# Substitutions in a minibinder against a response regulator

The target was a response regulator from Betaproteobacteria, possibly a single domain of it.

Target sequence: MKIFLVEDSEVILVHLRHIVSEMPGAVVLGEANRQDDAVAGIAVTRPDVVILDLGLAQGNGIEVLRHVRPLQPALRFIVLSNKTAEQYRNRCLDLGAHLFLDKARDLENLPRHLAALEVRPAN

Starting binder sequence: DEEEEEEFEELKQQLVAEIESILYLLRKAARNPGDRRHRRTARKAVRAFRRKVRRLDDEQLEVLSEAIDEAAERFGMDADDLYDLVRELLRR

Predicted complex (target, then binder):
């Protein structure tokens, strides 16, 4: 499983890298903390999964999802966000995000969600 | 103003997530003392958090206090104990 991380918090990146390092067969292909770098990095690395923060140092994660998702139909997005209001969840799911998770609440559950993707490959 | 309040709420929620992340990593290291990877990861997260906190201004440091209260409640921890832990982590 090839993973790309879109996150502007170094604390959270340390944790995400650790989570992935403990998962057999998973690897981080790249990271970005800005919208433009994320779009470019995902295009070049062509991951299986993007873990996507909505709040970025430049731009926003909804725009990353909107620009990338239509161009890579097999790519799965897991949104991991502090912005948990229903409108953000609904918009991300309408744009084709696979999951919308609360960064503060659901980070410990991320390995289970990633493992479920191994069993059910992208369409 | 309203934009500033949204920025402080976003900062608070980010700090809550970061504090909870550190607590999980510290707990994992304590539960697995023979595996040095967990201690190394916890140290890296603490160093990153310290760097972030050192850049906060006085108003943002008040937001940190609010984030500690919220993280303590969510993690099931005494708030005074979490304050003491965070103070110790930042002492260096």

Every structure and binding outcome here was computed, not measured.

## Variant 1: Y24K and K28R

Y24K and K28R, both in binder helix 1, were predicted to diminish binding sharply. Y24 had rested against target E108, and K28 had formed a salt bridge with target E22. The variant could not be placed reliably, and neither substitution could be blamed alone. The starting design remained the incumbent.

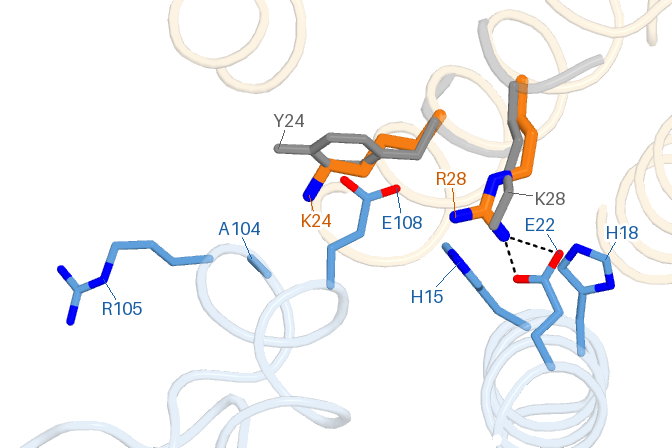
Y24K and K28R near target H15, H18, E22 and E108, with old side chains gray, new ones orange and target residues blue. The close-ups each come from a single predicted structure, whose polar contacts are dashed; the text counts only contacts that most of the models share.

## Variant 2: A48S

A48S, in helix 2, came out far behind in the prediction and was dropped. Serine lay against target E10 and V11 just as alanine had, so the contacts did not explain the loss. A hydroxyl may have been costly to bury beside valine.

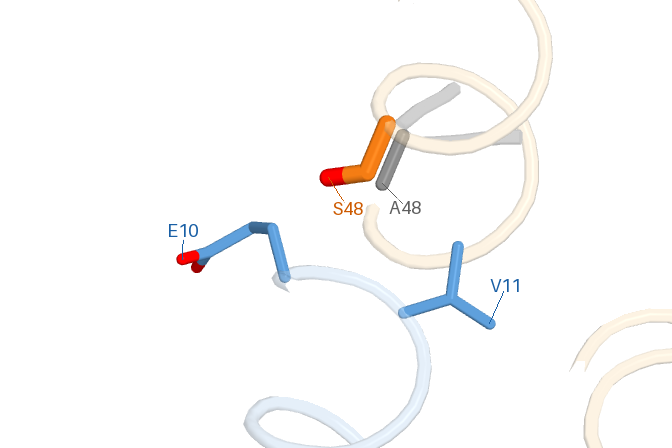
A48S with target E10 and V11.

## Variant 3: L25F and R74M

With L25F in helix 1 and R74M in helix 3, predicted binding was much weaker. L25 had leaned on target H15, while R74 had sat near the similarly charged target R105. Despite removing that possible repulsion, the pair gave no dependable complex and was discarded.

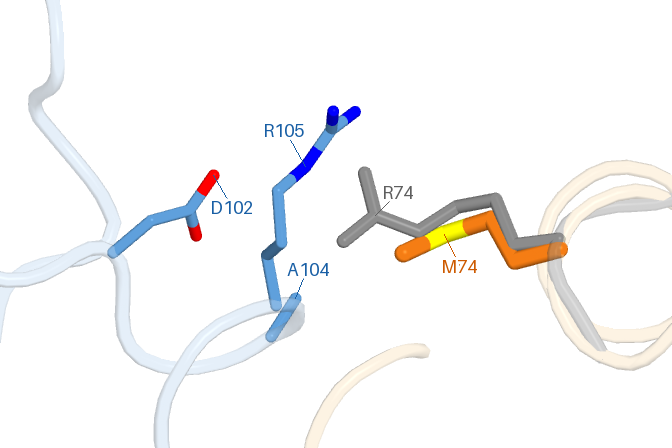
R74M overlaid on the earlier pose, with target D102, A104 and R105.

## Variant 4: L25S

L25S made the design far less likely to bind, by the model, and was not kept. No trustworthy binding mode emerged. Serine was probably too small and polar to replace leucine against the ring of target H15.

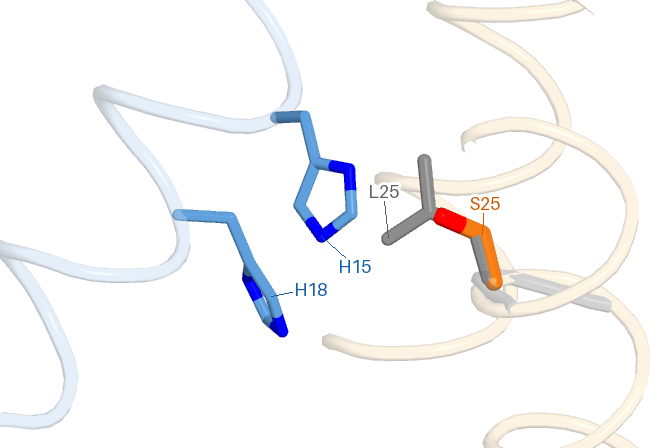
L25S overlaid on the earlier pose, with target H15 and H18.

## Variant 5: E18M and T41Q

E18M in helix 1 and T41Q in helix 2 together fell far behind in the prediction. E18 had hydrogen-bonded to target S9 and contacted target V11 and I12, while T41 had hydrogen-bonded to target H18. Disturbing either site could have mattered, but the new placement was uncertain. The incumbent stood.

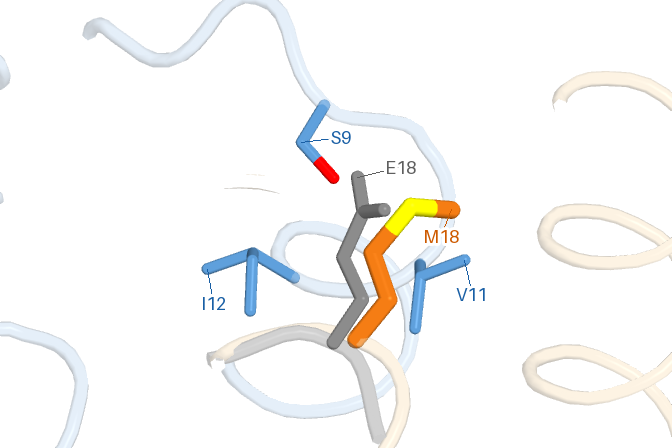
E18M overlaid on the earlier pose, with target S9, V11 and I12.

## Variant 6: L25F

L25F alone was predicted to boost binding, and this variant became the incumbent. Leucine had contacted target H15, whereas phenylalanine reached both H15 and H18. Its broad ring plausibly suited the two histidines well enough to offset losses elsewhere: binder I22 no longer met target V11, and binder H38 and T41 lost their hydrogen bonds to target H18. In hindsight, R74M was the damaging change in variant 3, at least alongside F25.

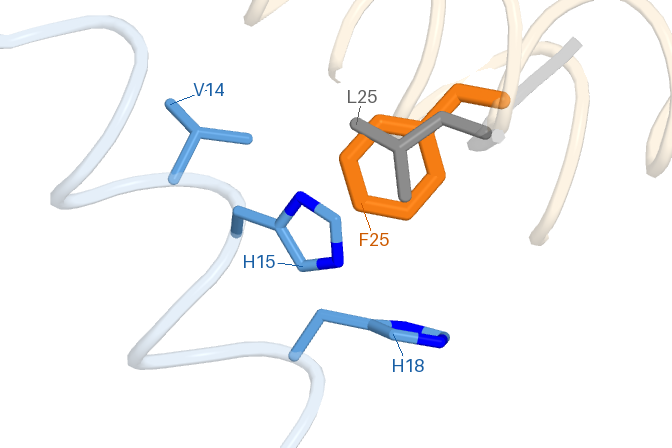
L25F with target V14, H15 and H18.

## Variant 7: A45I and R51N

A45I and R51N, in helix 2, left predicted binding about the same and were not adopted. Isoleucine settled against target V11 and V14, which alanine had only grazed, but asparagine gave up the salt bridge from R51 to target E10. Binder R37, H38 and T41 gained interactions with target H18, while Y24 lost contact with target H15. Gains and losses may have cancelled.

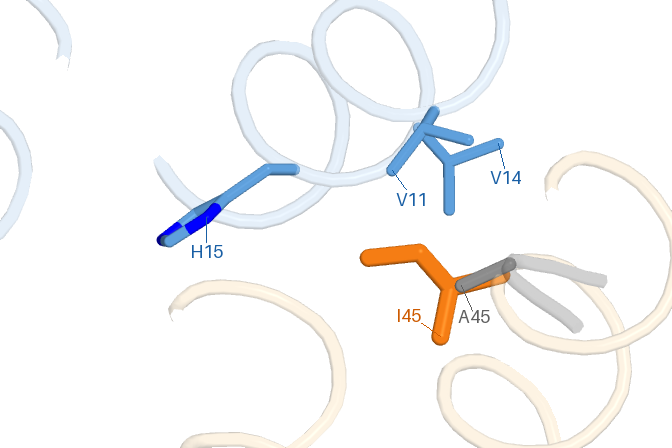
A45I with target V11, V14 and H15.

## Variant 8: E10Y and E18R

Predicted binding was far weaker with E10Y and E18R in helix 1. The pair removed the carboxylates that had formed a salt bridge with target K83 and a hydrogen bond with target S9, respectively. No reliable complex emerged, and both substitutions were set aside.

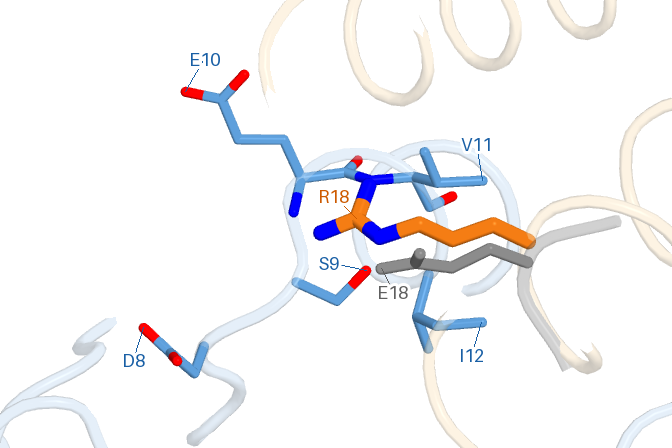
E18R overlaid on the earlier pose, with target D8, S9, V11 and I12.

## Variant 9: E18Q

E18Q was predicted to diminish binding greatly and was rejected. Glutamine retains the size of glutamate and can still hydrogen-bond, yet the binder found no convincing position. This suggested that the site around target S9 favored the charged carboxylate itself.

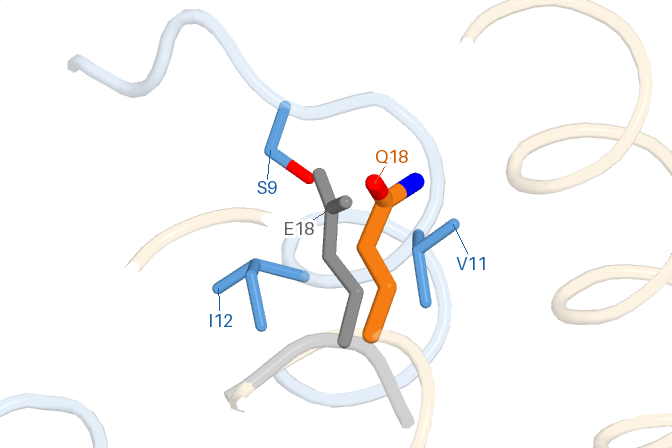
E18Q overlaid on the earlier pose, with target S9, V11 and I12.

## Variant 10: F25K

F25K came out far behind the incumbent in the prediction. The ring covering target H15 and H18 was gone, and the docking became uncertain. Like serine earlier, lysine probably offered the histidines a poor substitute for a bulky nonpolar surface. F25 stayed.

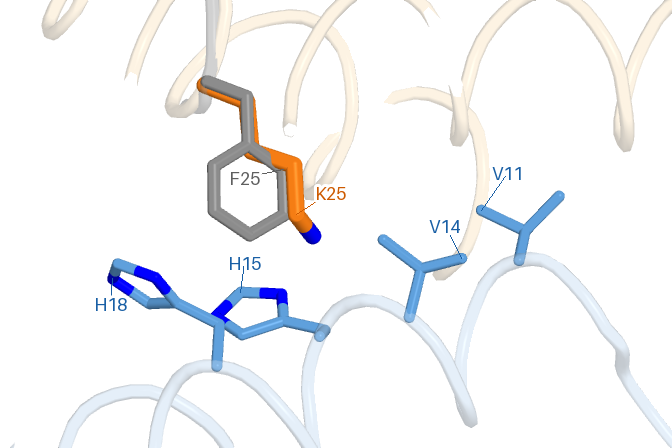
F25K overlaid on the earlier pose, with target V11, V14, H15 and H18.

## Variant 11: F49Y

By the model, F49Y in helix 2 made binding much less likely. Both rings contacted target V11, so the contacts offered no explanation. The added hydroxyl may have lacked room or a polar partner. F49 was retained.

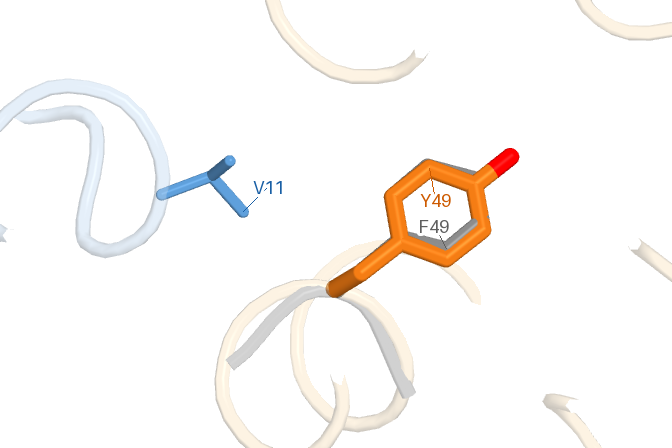
F49Y with target V11.

## Variant 12: E18R

E18R by itself gave much weaker predicted binding and was discarded. No credible pose remained, plausibly because a long, positive side chain could not take over from glutamate at target S9, V11 and I12. This substitution was enough to account for variant 8, leaving the effect of E10Y unknown.

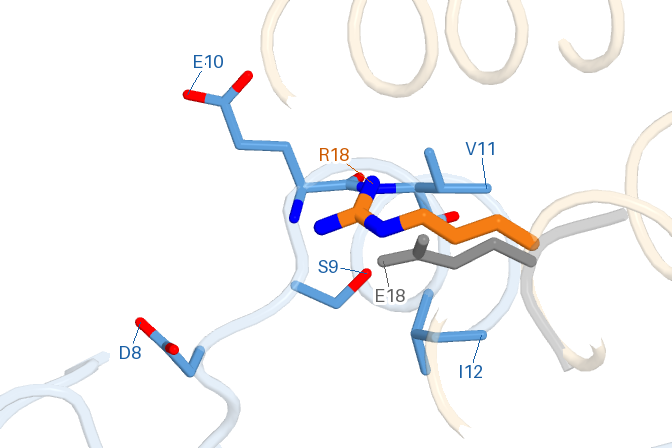
E18R superimposed on the earlier pose, with target D8 through I12.

## Variant 13: E18R and F25T

Combining E18R with F25T put the design far behind in the prediction. The side chains facing target S9 and target H15 and H18 were both replaced, and the binding geometry was unresolved. Since E18R had done similar harm alone, F25T could not be judged. Neither was carried forward.

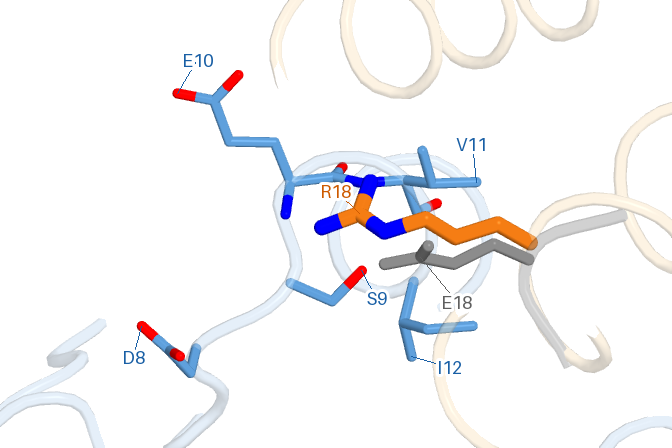
E18R from this pair overlaid on the earlier pose, with target D8 through I12.

## Variant 14: A17L and F49V

A17L in helix 1 and F49V in helix 2 were together predicted to diminish binding severely. Leucine kept alanine's contacts with target K103 and A104, but valine scarcely reached target V11. Binder K44 and A48 lost touch with target V14 and V11, respectively, although T41 gained contact with target V14 and R74 left the vicinity of target R105. Looser seating of helix 2 was a possible cause, though neither substitution was isolated. The incumbent held.

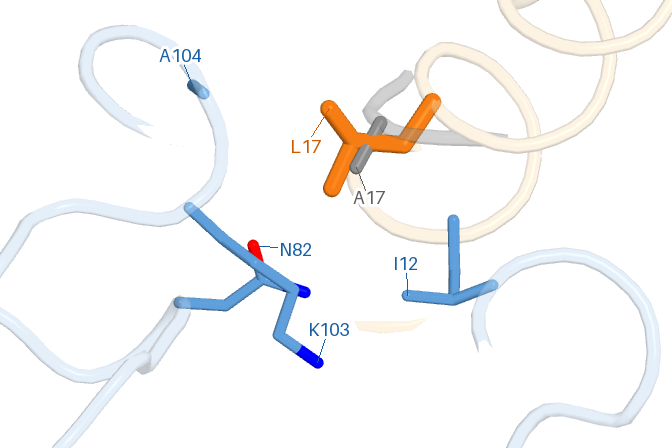
A17L with target I12, N82, K103 and A104.

## Variant 15: A17V and Y24I

With A17V and Y24I in helix 1, predicted binding was stronger, and both joined F25 in the new incumbent. V17 added target I12 to alanine's contacts with K103 and A104. I24 met target H15 and E108, where the previous incumbent's tyrosine had met only H15.

Binder K28 also gained a salt bridge with target E108, T41 recovered its hydrogen bond to target H18, and R74 no longer sat near target R105. The branched side chains may have improved the fit, but the credit belonged to the pair.

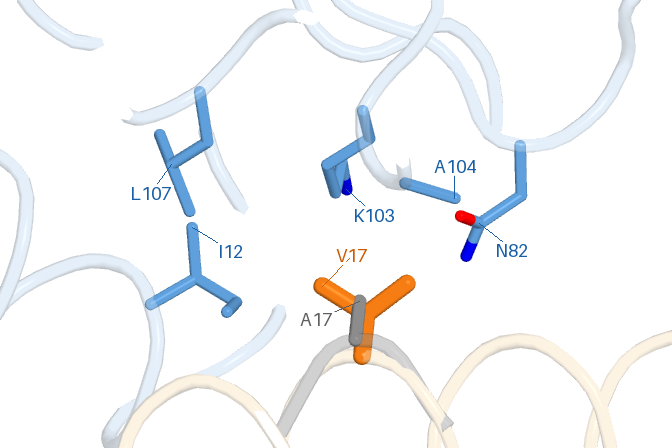
A17V with target I12, N82, K103, A104 and L107.

## Variant 16: E20D and R74K

E20D in helix 1 and R74K in helix 3 came out roughly level with the incumbent in the prediction. Both original residues had only brushed target A104. The shorter aspartate made no lasting contact, while lysine hydrogen-bonded to the backbone of A104. These peripheral changes seemed to matter little overall, and neither was kept.

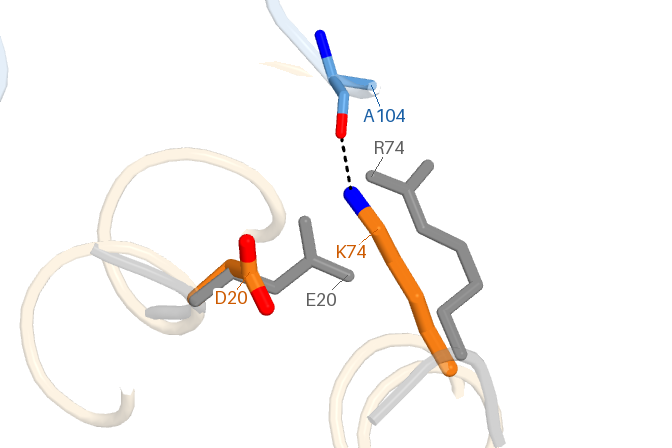
R74K and E20D with target A104.

## Variant 17: I24V and A45Q

I24V in helix 1 and A45Q in helix 2 made predicted binding far weaker and were dropped. The complex was too uncertain to reveal new contacts. Valine may have fallen short of target H15 and E108, or polar glutamine may have crowded target V11 and V14, which alanine had lightly touched.

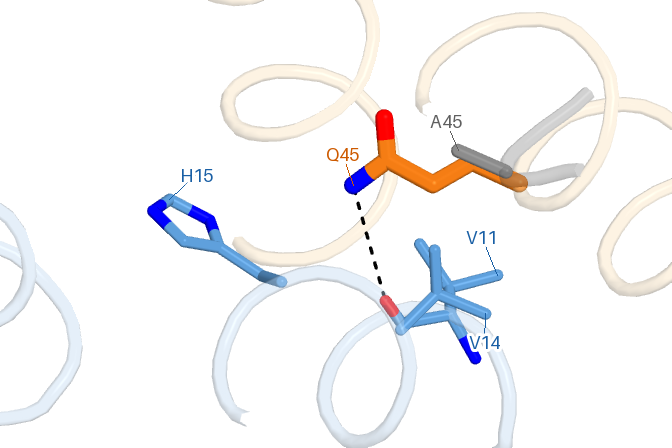
A45Q with target V11, V14 and H15.

## The resulting design

The best design was variant 15, which carried A17V, Y24I and L25F. It came out ahead of the start in the prediction, with a confidently modelled interface.

Final binder sequence: DEEEEEEFEELKQQLVVEIESILIFLRKAARNPGDRRHRRTARKAVRAFRRKVRRLDDEQLEVLSEAIDEAAERFGMDADDLYDLVRELLRR

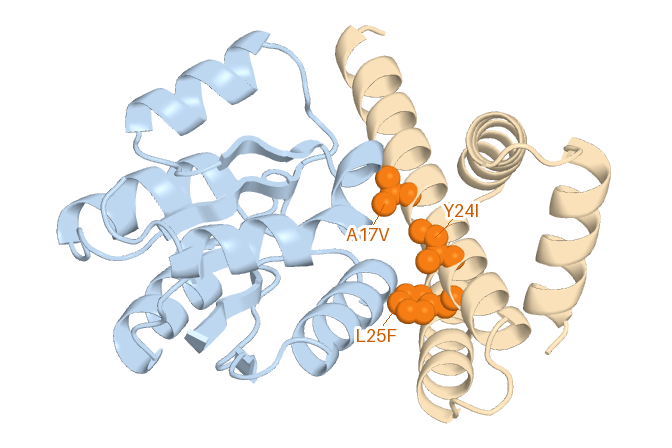
The whole final complex, with the target pale blue, the binder pale orange and side chains that differ from the start as orange spheres.

## What this target wanted from a binder

Along binder helix 1, the predictions favored glutamate at position 18 beside target S9 and phenylalanine at 25 across target H15 and H18. They also favored the branched nonpolar pair V17 and I24, facing target I12 and H15. Polar links accompanied these, from binder E10, S21 and K28 to target K83, H15 and E108, respectively.

On helix 2, the predictions favored a small nonpolar A48 and an aromatic F49 against target V11, flanked by T41 at target H18 and R51 at target E10.

They disfavored glutamine or arginine at binder position 18, serine or lysine at 25, and an added hydroxyl at 48 or 49. Methionine at 74 was also disfavored alongside F25, even though it removed an apparent charge repulsion.